# Reading a nanobody's interface with FliW

A tryptophan on a helix of FliW, a bacterial flagellar assembly factor, marks the site where this nanobody is modelled to sit. Beside it lie a tyrosine and a loop carrying a proline and a histidine.

The target sequence is MPKQKQTLIIPRLGTVRLSRRDIFHFPAGLIGFEQLKDYILVGSPDMEPLRWLIAVEDPTVGLPVLLPWYVLPHYELPAAYTDVTTYVPLVVVTLAAQATQITVNLKAPIVLNIRSRQGQQLILPGDRYSATHPLMLSADVASL

The starting nanobody is EVQLVESGGGLVQAGGSLRLSCVASGITVETSIIAWYRQPPGNERDWVATIGRRWIRYADSVKGRFTVSRDNAKNTLYLQMNSLEPEDTATYYCWDPRRKIWGQGTLVTVSS

Folding the sequences together gives this model.
């Protein structure tokens, strides 16, 4: 199937060229944005390790995301999602004016299936992981 | 099969330095997330550092003294430990959090 490139204008991030292989389809959407189904993952070099999950249908909707192990080195996914050749987990960051108030939702990870190009958001059971986990618990926070 | 094999442990005097190696097979260290942990005698494993593709994080207790690096050609991760203290005595492990694989560990003993 031929690749189709298209241009997406993303507020505050600029212009991004896309192909169909860049898009992840979320059949159930994301919590709070259930009507938006198609997303791309966009990285910014000056925002490393932070990435952005941008809605193709409405590029004003963007979620800053991290790999969970950046935040919590022993983070665990359910057994169904541990195949590293298939699944990439992401956790949503809630930005704040002060770096000490930035939180990460470890309770509701977004899981990308890189083979099928589908995505879904999980809600992990129990109280093991917080929806408002502080992003920086040590000196690393001072450098944001 | 994925394996992580630590080496370079030994006896060192306080204030000294030691470099540990973690040789990987079955994965590529350049693109992997790998962590160093340590287990002091009689205690639980404590996180030391994690290296991702373009980032590194350290525990506060080792920041400024320990440095993680890698040699992609040898598929090897290093932990350079400087200004060692008796509290750094532990078995040091590599950990692949995505695959949930531990290495066998290498013992570091820091004498006063």
């Amino acid at each position: 199937m031929p690749k189709q490139k298209q241009t997406l204008i993303i507020p505050r991030l600029g212009t991004v060229r896309l192909s169909r292989r860049d898009i992840f389809h979320f059949p159930a959407g994301l919590i709070g944005f259930e009507q938006l189904k198609d997303y791309i993952l966009v990285g910014s070099p000056d925002m490393e390790p932070l990435r952005w999950l941008i809605a193709v249908e409405d590029p004003t909707v963007g979620l800053p995301v991290l790999l969970p192990w950046y935040v919590l080195p022993h983070y665990e996914l359910p057994a169904a999602y541990t195949d590293v050749t298939t699944y990439v987990p992401l956790v949503v960051v809630t930005l704040a004016a002060q770096a000490t108030q930035i939180t990460v939702n470890l309770k509701a990870p977004i899981v990308l299936n890189i083979r099928s190009r589908q995505g879904q958001q999980l809600i992990l059971p129990g109280d093991r992981y917080s929806a408002t986990h502080p992003l920086m618990l040590s000196a690393d926070v001072a450098s944001l | 099969e994925v394996q992580l094999v630590e080496s370079g442990g030994g006896l060192v005097q306080a204030g000294g330095s030691l470099r540990l190696s973690c040789v990987a097979s079955g994965i590529t260290v350049e693109t992997s997330i790998i962590a160093w942990y340590r287990q002091p005698p009689g205690n639980e494993r404590d996180w030391v550092a994690t290296i991702g593709r373009r980032w590194i994080r350290y525990a506060d207790s080792v920041k400024g003294r320990f440095t993680v690096s890698r040699d992609n050609a040898k598929n090897t991760l290093y932990l350079q430990m400087n200004s060692l203290e008796p509290e750094d005595t532990a078995t040091y492990y590599c950990w692949d959090p995505r695959r949930k694989i531990w290495g066998q560990g290498t013992l570091v003993t820091v004498s006063s």

All structures and binding effects here are computed, not measured. Numbering runs sequentially along each chain, not by an antibody scheme. Every replacement is in the nanobody, and each mutant is compared with its parent, the best design so far.

## V29L + P97A

V29 in CDR1 has no lasting target contact, while P97 in CDR3 rests against FliW W69. Is predicted binding increased, decreased or unchanged by V29L + P97A?

Increased, and this mutant becomes the parent. L29 stays clear of the target, A97 keeps the W69 contact, and the binder's I51 now reaches FliW A142. Removing proline may relax CDR3, but neither replacement is tested alone.

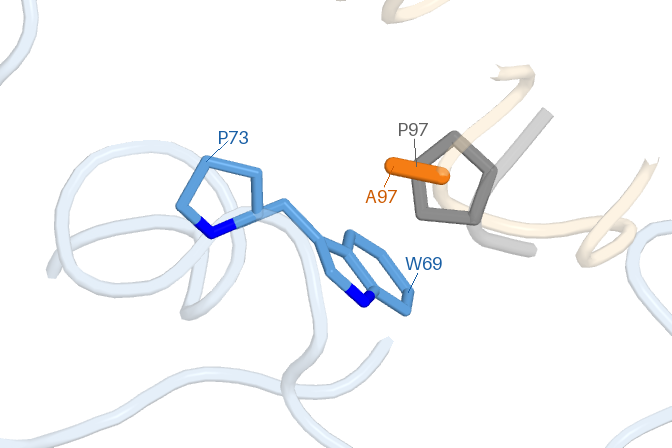
P97A beside FliW W69 and P73, with the old side chain gray, the new one orange and target residues blue. Only one of the repeated predictions is pictured each time, with dashes for its possible hydrogen bonds; the text counts only contacts that most of the models share.

## I51V + R57K + Y58H + W95R

In CDR2, I51 touches FliW A142, Y58 grazes D140, and R57 contacts A139 and Y70, hydrogen-bonding to the latter's backbone. W95 in CDR3 lies against FliW H74 and bonds to the P73 backbone. Is the mutant a stronger or weaker binder than the parent?

Stronger, by prediction, so all four replacements carry forward. K57 retains the Y70 interactions, R95 keeps only H74, and V51 and H58 brush FliW L144 and D140, respectively. The binder's I56 and R70 gain L144, while its R54 loses a salt bridge to FliW E48. A closer fit to the target's C-terminal tail may outweigh the losses.

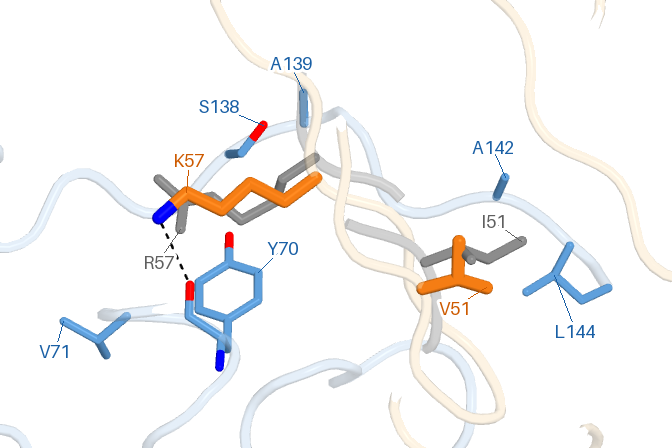
R57K and I51V with FliW Y70, A139, A142 and L144.

## T50S + R98K

T50 in CDR2 skims FliW W69 and P73. R98 in CDR3 lies against FliW W69 and V84 and hydrogen-bonds to the Y87 backbone. Does this mutant bind more tightly than the parent?

No, it is predicted to bind far less tightly. S50 grazes only P73, and K98 keeps W69 and V84 but loses the hydrogen bond. The binder's K100 also lets go of FliW E76, although I33 and R54 gain FliW L67 and P45. Lysine may lack the reach and bonding geometry that arginine offers here.

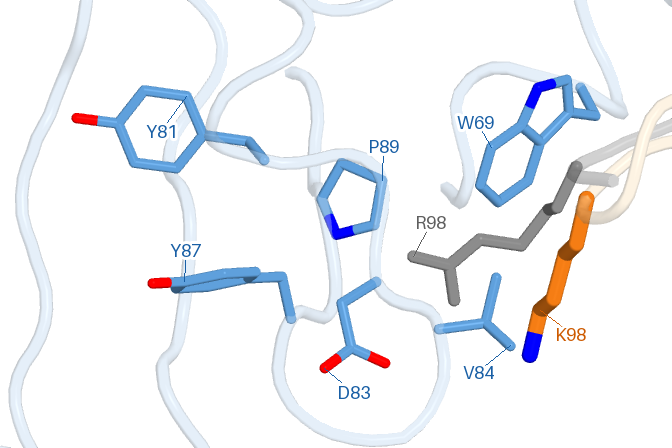
R98K with FliW W69, V84 and Y87.

## K57Y + K100R

K57 touches FliW Y70 and bonds to its backbone, while K100 in CDR3 forms a salt bridge with FliW E76. How would binding shift with K57Y + K100R?

It would likely weaken greatly, and the model cannot place the mutant reliably. Arginine preserves the charge at 100, so the rigid ring at 57 is the likelier, though unproven, problem.

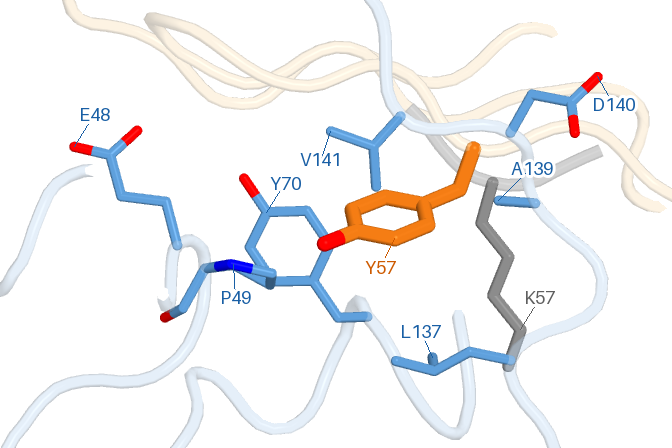
K57Y with FliW Y70, A139 and D140.

## G52R + K57Y

G52 in CDR2 lightly touches FliW L144, and K57 holds its bond to the Y70 backbone. Is there any binding benefit from G52R + K57Y?

None: the pair is a large predicted liability, with no dependable binding pose. K57Y recurring strengthens the suspicion against it, but arginine could also crowd the space glycine leaves.

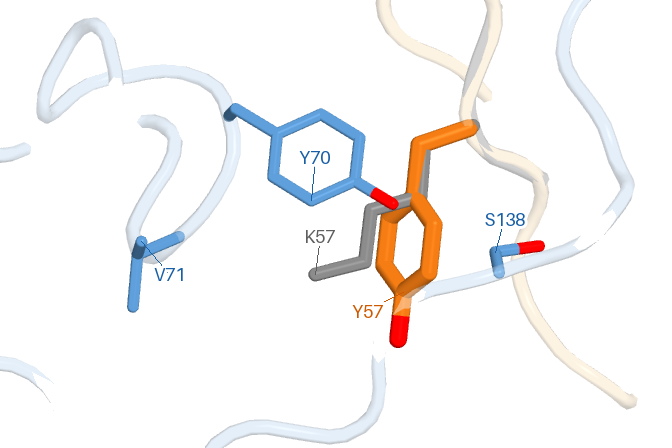
K57Y, laid onto the parent's pose, with FliW Y70, V71 and S138.

## W55D + I56L + K57F + H58R

Along CDR2, W55 covers FliW P49 and Y70, I56 meets A142 and L144, K57 bonds to Y70, and H58 grazes D140. Could replacing all four weaken the interaction?

Yes, it likely weakens it severely, leaving the pose uncertain. Aspartate puts a charge where a broad ring met proline and tyrosine, a plausible cost, though the four effects cannot be separated.

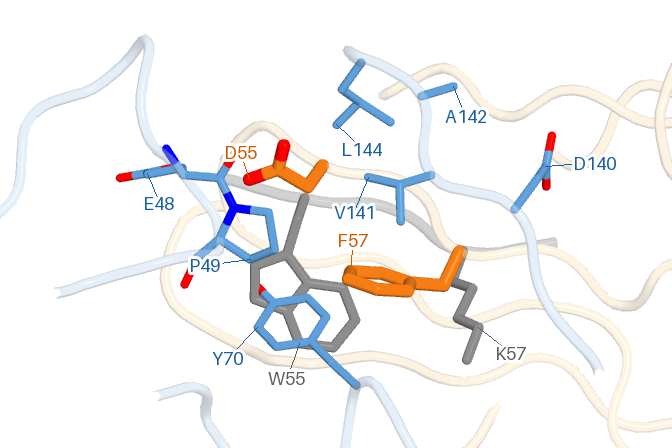
W55D and K57F with FliW P49, Y70 and D140.

## R53S + W55S

R53 in CDR2 only brushes FliW L144, while W55 sits against P49 and Y70. Do two serines leave predicted binding increased, decreased or unchanged?

Sharply decreased, and no convincing complex emerges. Serine is probably too small to cover the surface that tryptophan does, although R53S may contribute.

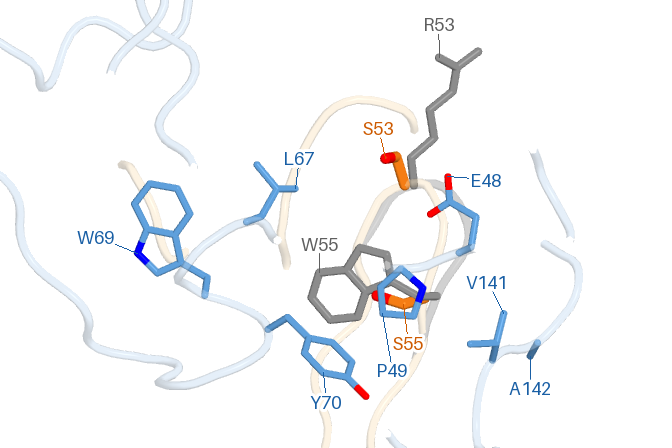
W55S and R53S, laid onto the parent's pose, with FliW E48, P49 and Y70.

## W55F + R95W

W55 contacts FliW P49 and Y70, and R95 leans on H74. Is this mutant a stronger or weaker binder than the parent?

Much weaker, the model predicts. F55 keeps both partners, and W95 meets P73 and H74, bonding to the P73 backbone. The binder's I33 gains FliW L67 and Y70, and A35 gains P73, but K57 loses Y70 and I56 loses A142. Phenylalanine's smaller ring may fill the site less well, yet the contacts do not explain so large a drop.

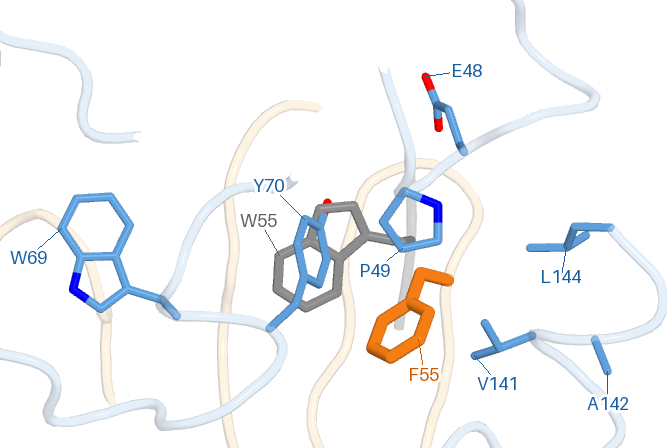
W55F with FliW P49, W69 and Y70.

## T50V + R95M + R99Y + K100D

T50 grazes FliW W69 and P73. In CDR3, R95 touches FliW H74, R99 touches V84, and K100 pairs with E76. Does the mutant bind more tightly than the parent?

No, far less tightly in the prediction, with no trustworthy pose. Three positive charges disappear, and D100 could repel E76, so electrostatics is a plausible cause.

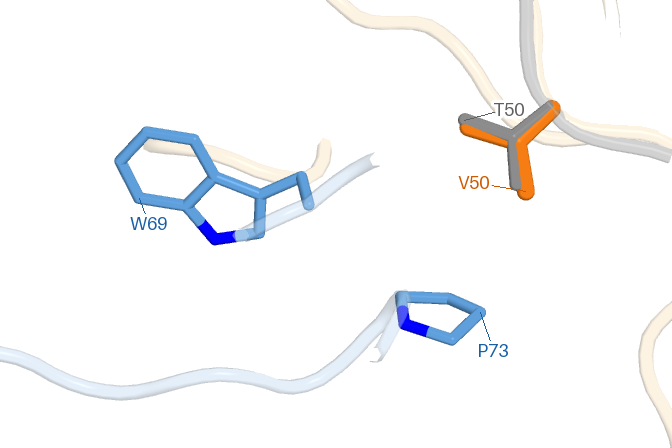
T50V, laid onto the parent's pose, with FliW W69 and P73.

## I33L + V51N

I33 in CDR1 rests on FliW W69, and V51 skims L144. How would binding shift with I33L + V51N?

It would likely weaken a great deal, and the mutant's placement is unresolved. Leucine branches differently from isoleucine, and asparagine makes a hydrophobic position polar, so either could disturb the fit.

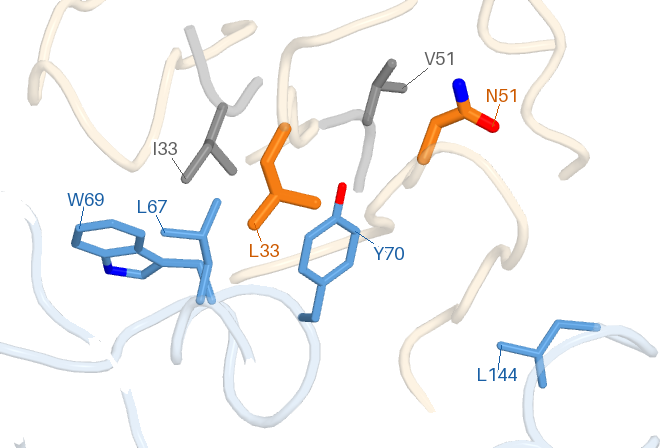
I33L and V51N with FliW W69, Y70 and L144.

## R53K + K57P

R53 lightly contacts FliW L144, and K57 bonds to the Y70 backbone. Does R53K + K57P bring any binding benefit?

No, it is a major predicted liability, without a reliable pose. Proline cannot donate a hydrogen bond and may distort CDR2, making it more suspect than the conservative replacement at 53.

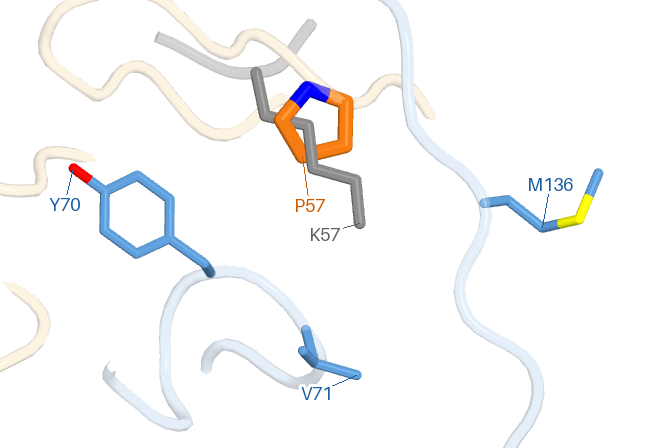
K57P with FliW Y70, V71 and M136.

## T31R + H58Y + R95W + K100Q

T31 in CDR1 has no lasting target contact, H58 grazes FliW D140, R95 touches H74, and K100 pairs with E76. Could these replacements weaken the interaction?

Yes, they likely weaken it substantially. R31 stays clear, Y58 still grazes D140, and W95 meets P73 and H74. Q100 only brushes E76, and the binder's framework Y37 loses its contact and hydrogen bond with H74. These lost polar interactions may explain the decline.

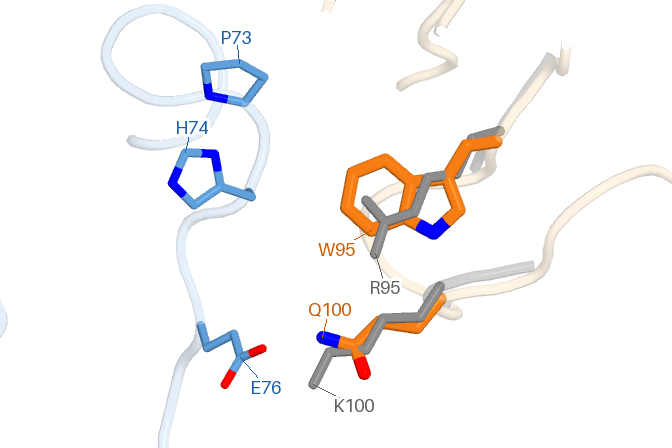
R95W and K100Q with FliW P73, H74 and E76.

## T50S + I56L + A97G + R98F

T50 skims FliW W69 and P73, I56 meets A142 and L144, and A97 touches W69. R98 contacts FliW W69, V84 and the Y87 backbone. Is predicted binding increased, decreased or unchanged?

Greatly decreased, with no settled pose. Glycine removes a methyl group from beside W69, and phenylalanine cannot reproduce arginine's hydrogen bond. Both may matter, though T50S and I56L also appear in earlier weakened mutants.

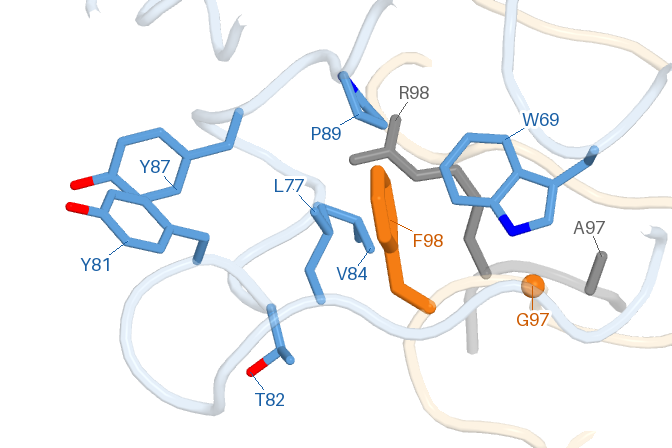
R98F and A97G with FliW W69, V84 and Y87.

## I56V + R95F

I56 lies against FliW A142 and L144, and R95 against H74. Is this mutant a stronger or weaker binder than the parent?

Stronger, as modelled, and it becomes the parent. V56 keeps A142 and forms a backbone-to-backbone hydrogen bond with FliW D140, while F95 settles on P73. The binder's I33 gains FliW L67 and Y70, and A35 gains P73, but K57 leaves Y70 and R54 loses side-chain contact with E48. Valine may let the target's tail approach more closely, and an aromatic ring suits proline, but neither earns sole credit.

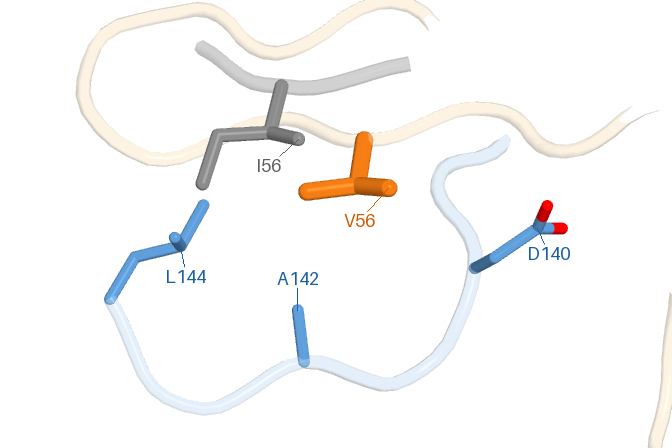
I56V with FliW D140, A142 and L144.

## I33L + G52W + W55E + V56K

I33 now touches FliW L67, W69 and Y70, while G52 grazes E48, Y70 and L144. W55 contacts FliW E48, P49, Y70 and A139, with hydrogen bonds to E48 and L137. V56 meets FliW D140 and A142. Does the mutant bind more tightly than the parent?

No, it is expected to bind far less tightly, and its pose is uncertain. Glutamate at 55 could repel E48, while the bulkier side chains at 52 and 56 may crowd the interface.

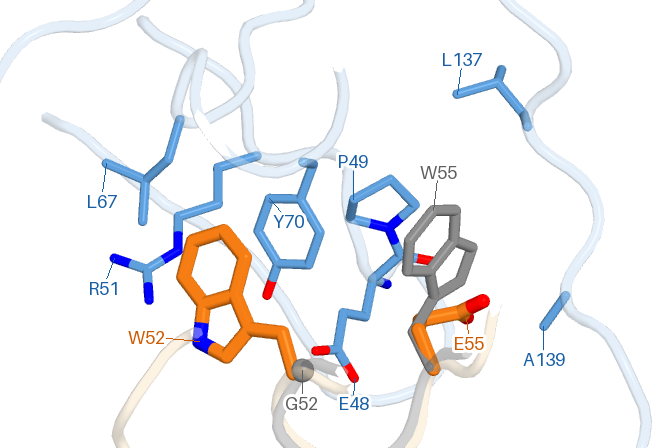
W55E and G52W, laid onto the parent's pose, with FliW E48, P49 and Y70.

## What FliW wants from a binder

The best design carries V29L + I51V + I56V + R57K + Y58H + W95F + P97A. It has a confidently modelled interface and is predicted to bind far better than the start.

Its sequence is EVQLVESGGGLVQAGGSLRLSCVASGITLETSIIAWYRQPPGNERDWVATVGRRWVKHADSVKGRFTVSRDNAKNTLYLQMNSLEPEDTATYYCFDARRKIWGQGTLVTVSS

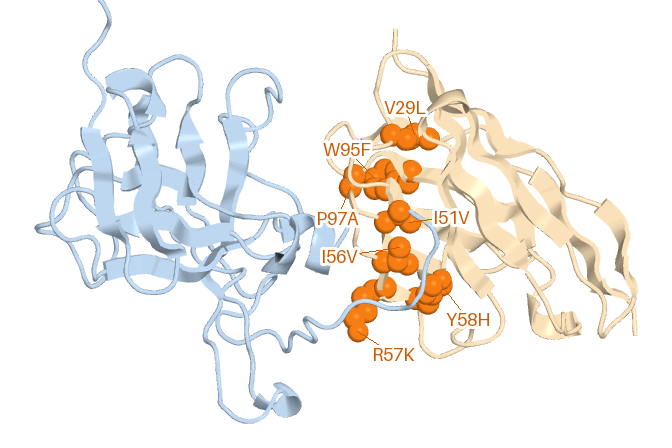
The final complex, with FliW pale blue, the nanobody pale orange and side chains that differ from the start as orange spheres.

The predictions favor hydrophobic cover for FliW W69, Y70 and P73, supplied by the binder's I33, A35, Y37, F95 and A97. They favor tryptophan at 55, spanning FliW P49 and Y70, and arginine at 98, which lies against W69 and bonds to the V84 backbone. The binder's K100 bonds to the backbone of FliW P73 and Y75.

Along the target's tail, they favor compact valines at 51 and 56, with backbone hydrogen bonds from V56 to FliW D140 and from framework V68 and R70 to S143. The binder's K57 and K63 form salt bridges with D140, and H58 hydrogen-bonds to it.

They disfavor bulk at 52, smaller or acidic residues at 55, aromatics or proline at 57, and loss of arginine at 98 or lysine at 100. Because every mutant combines replacements, these preferences remain inferences.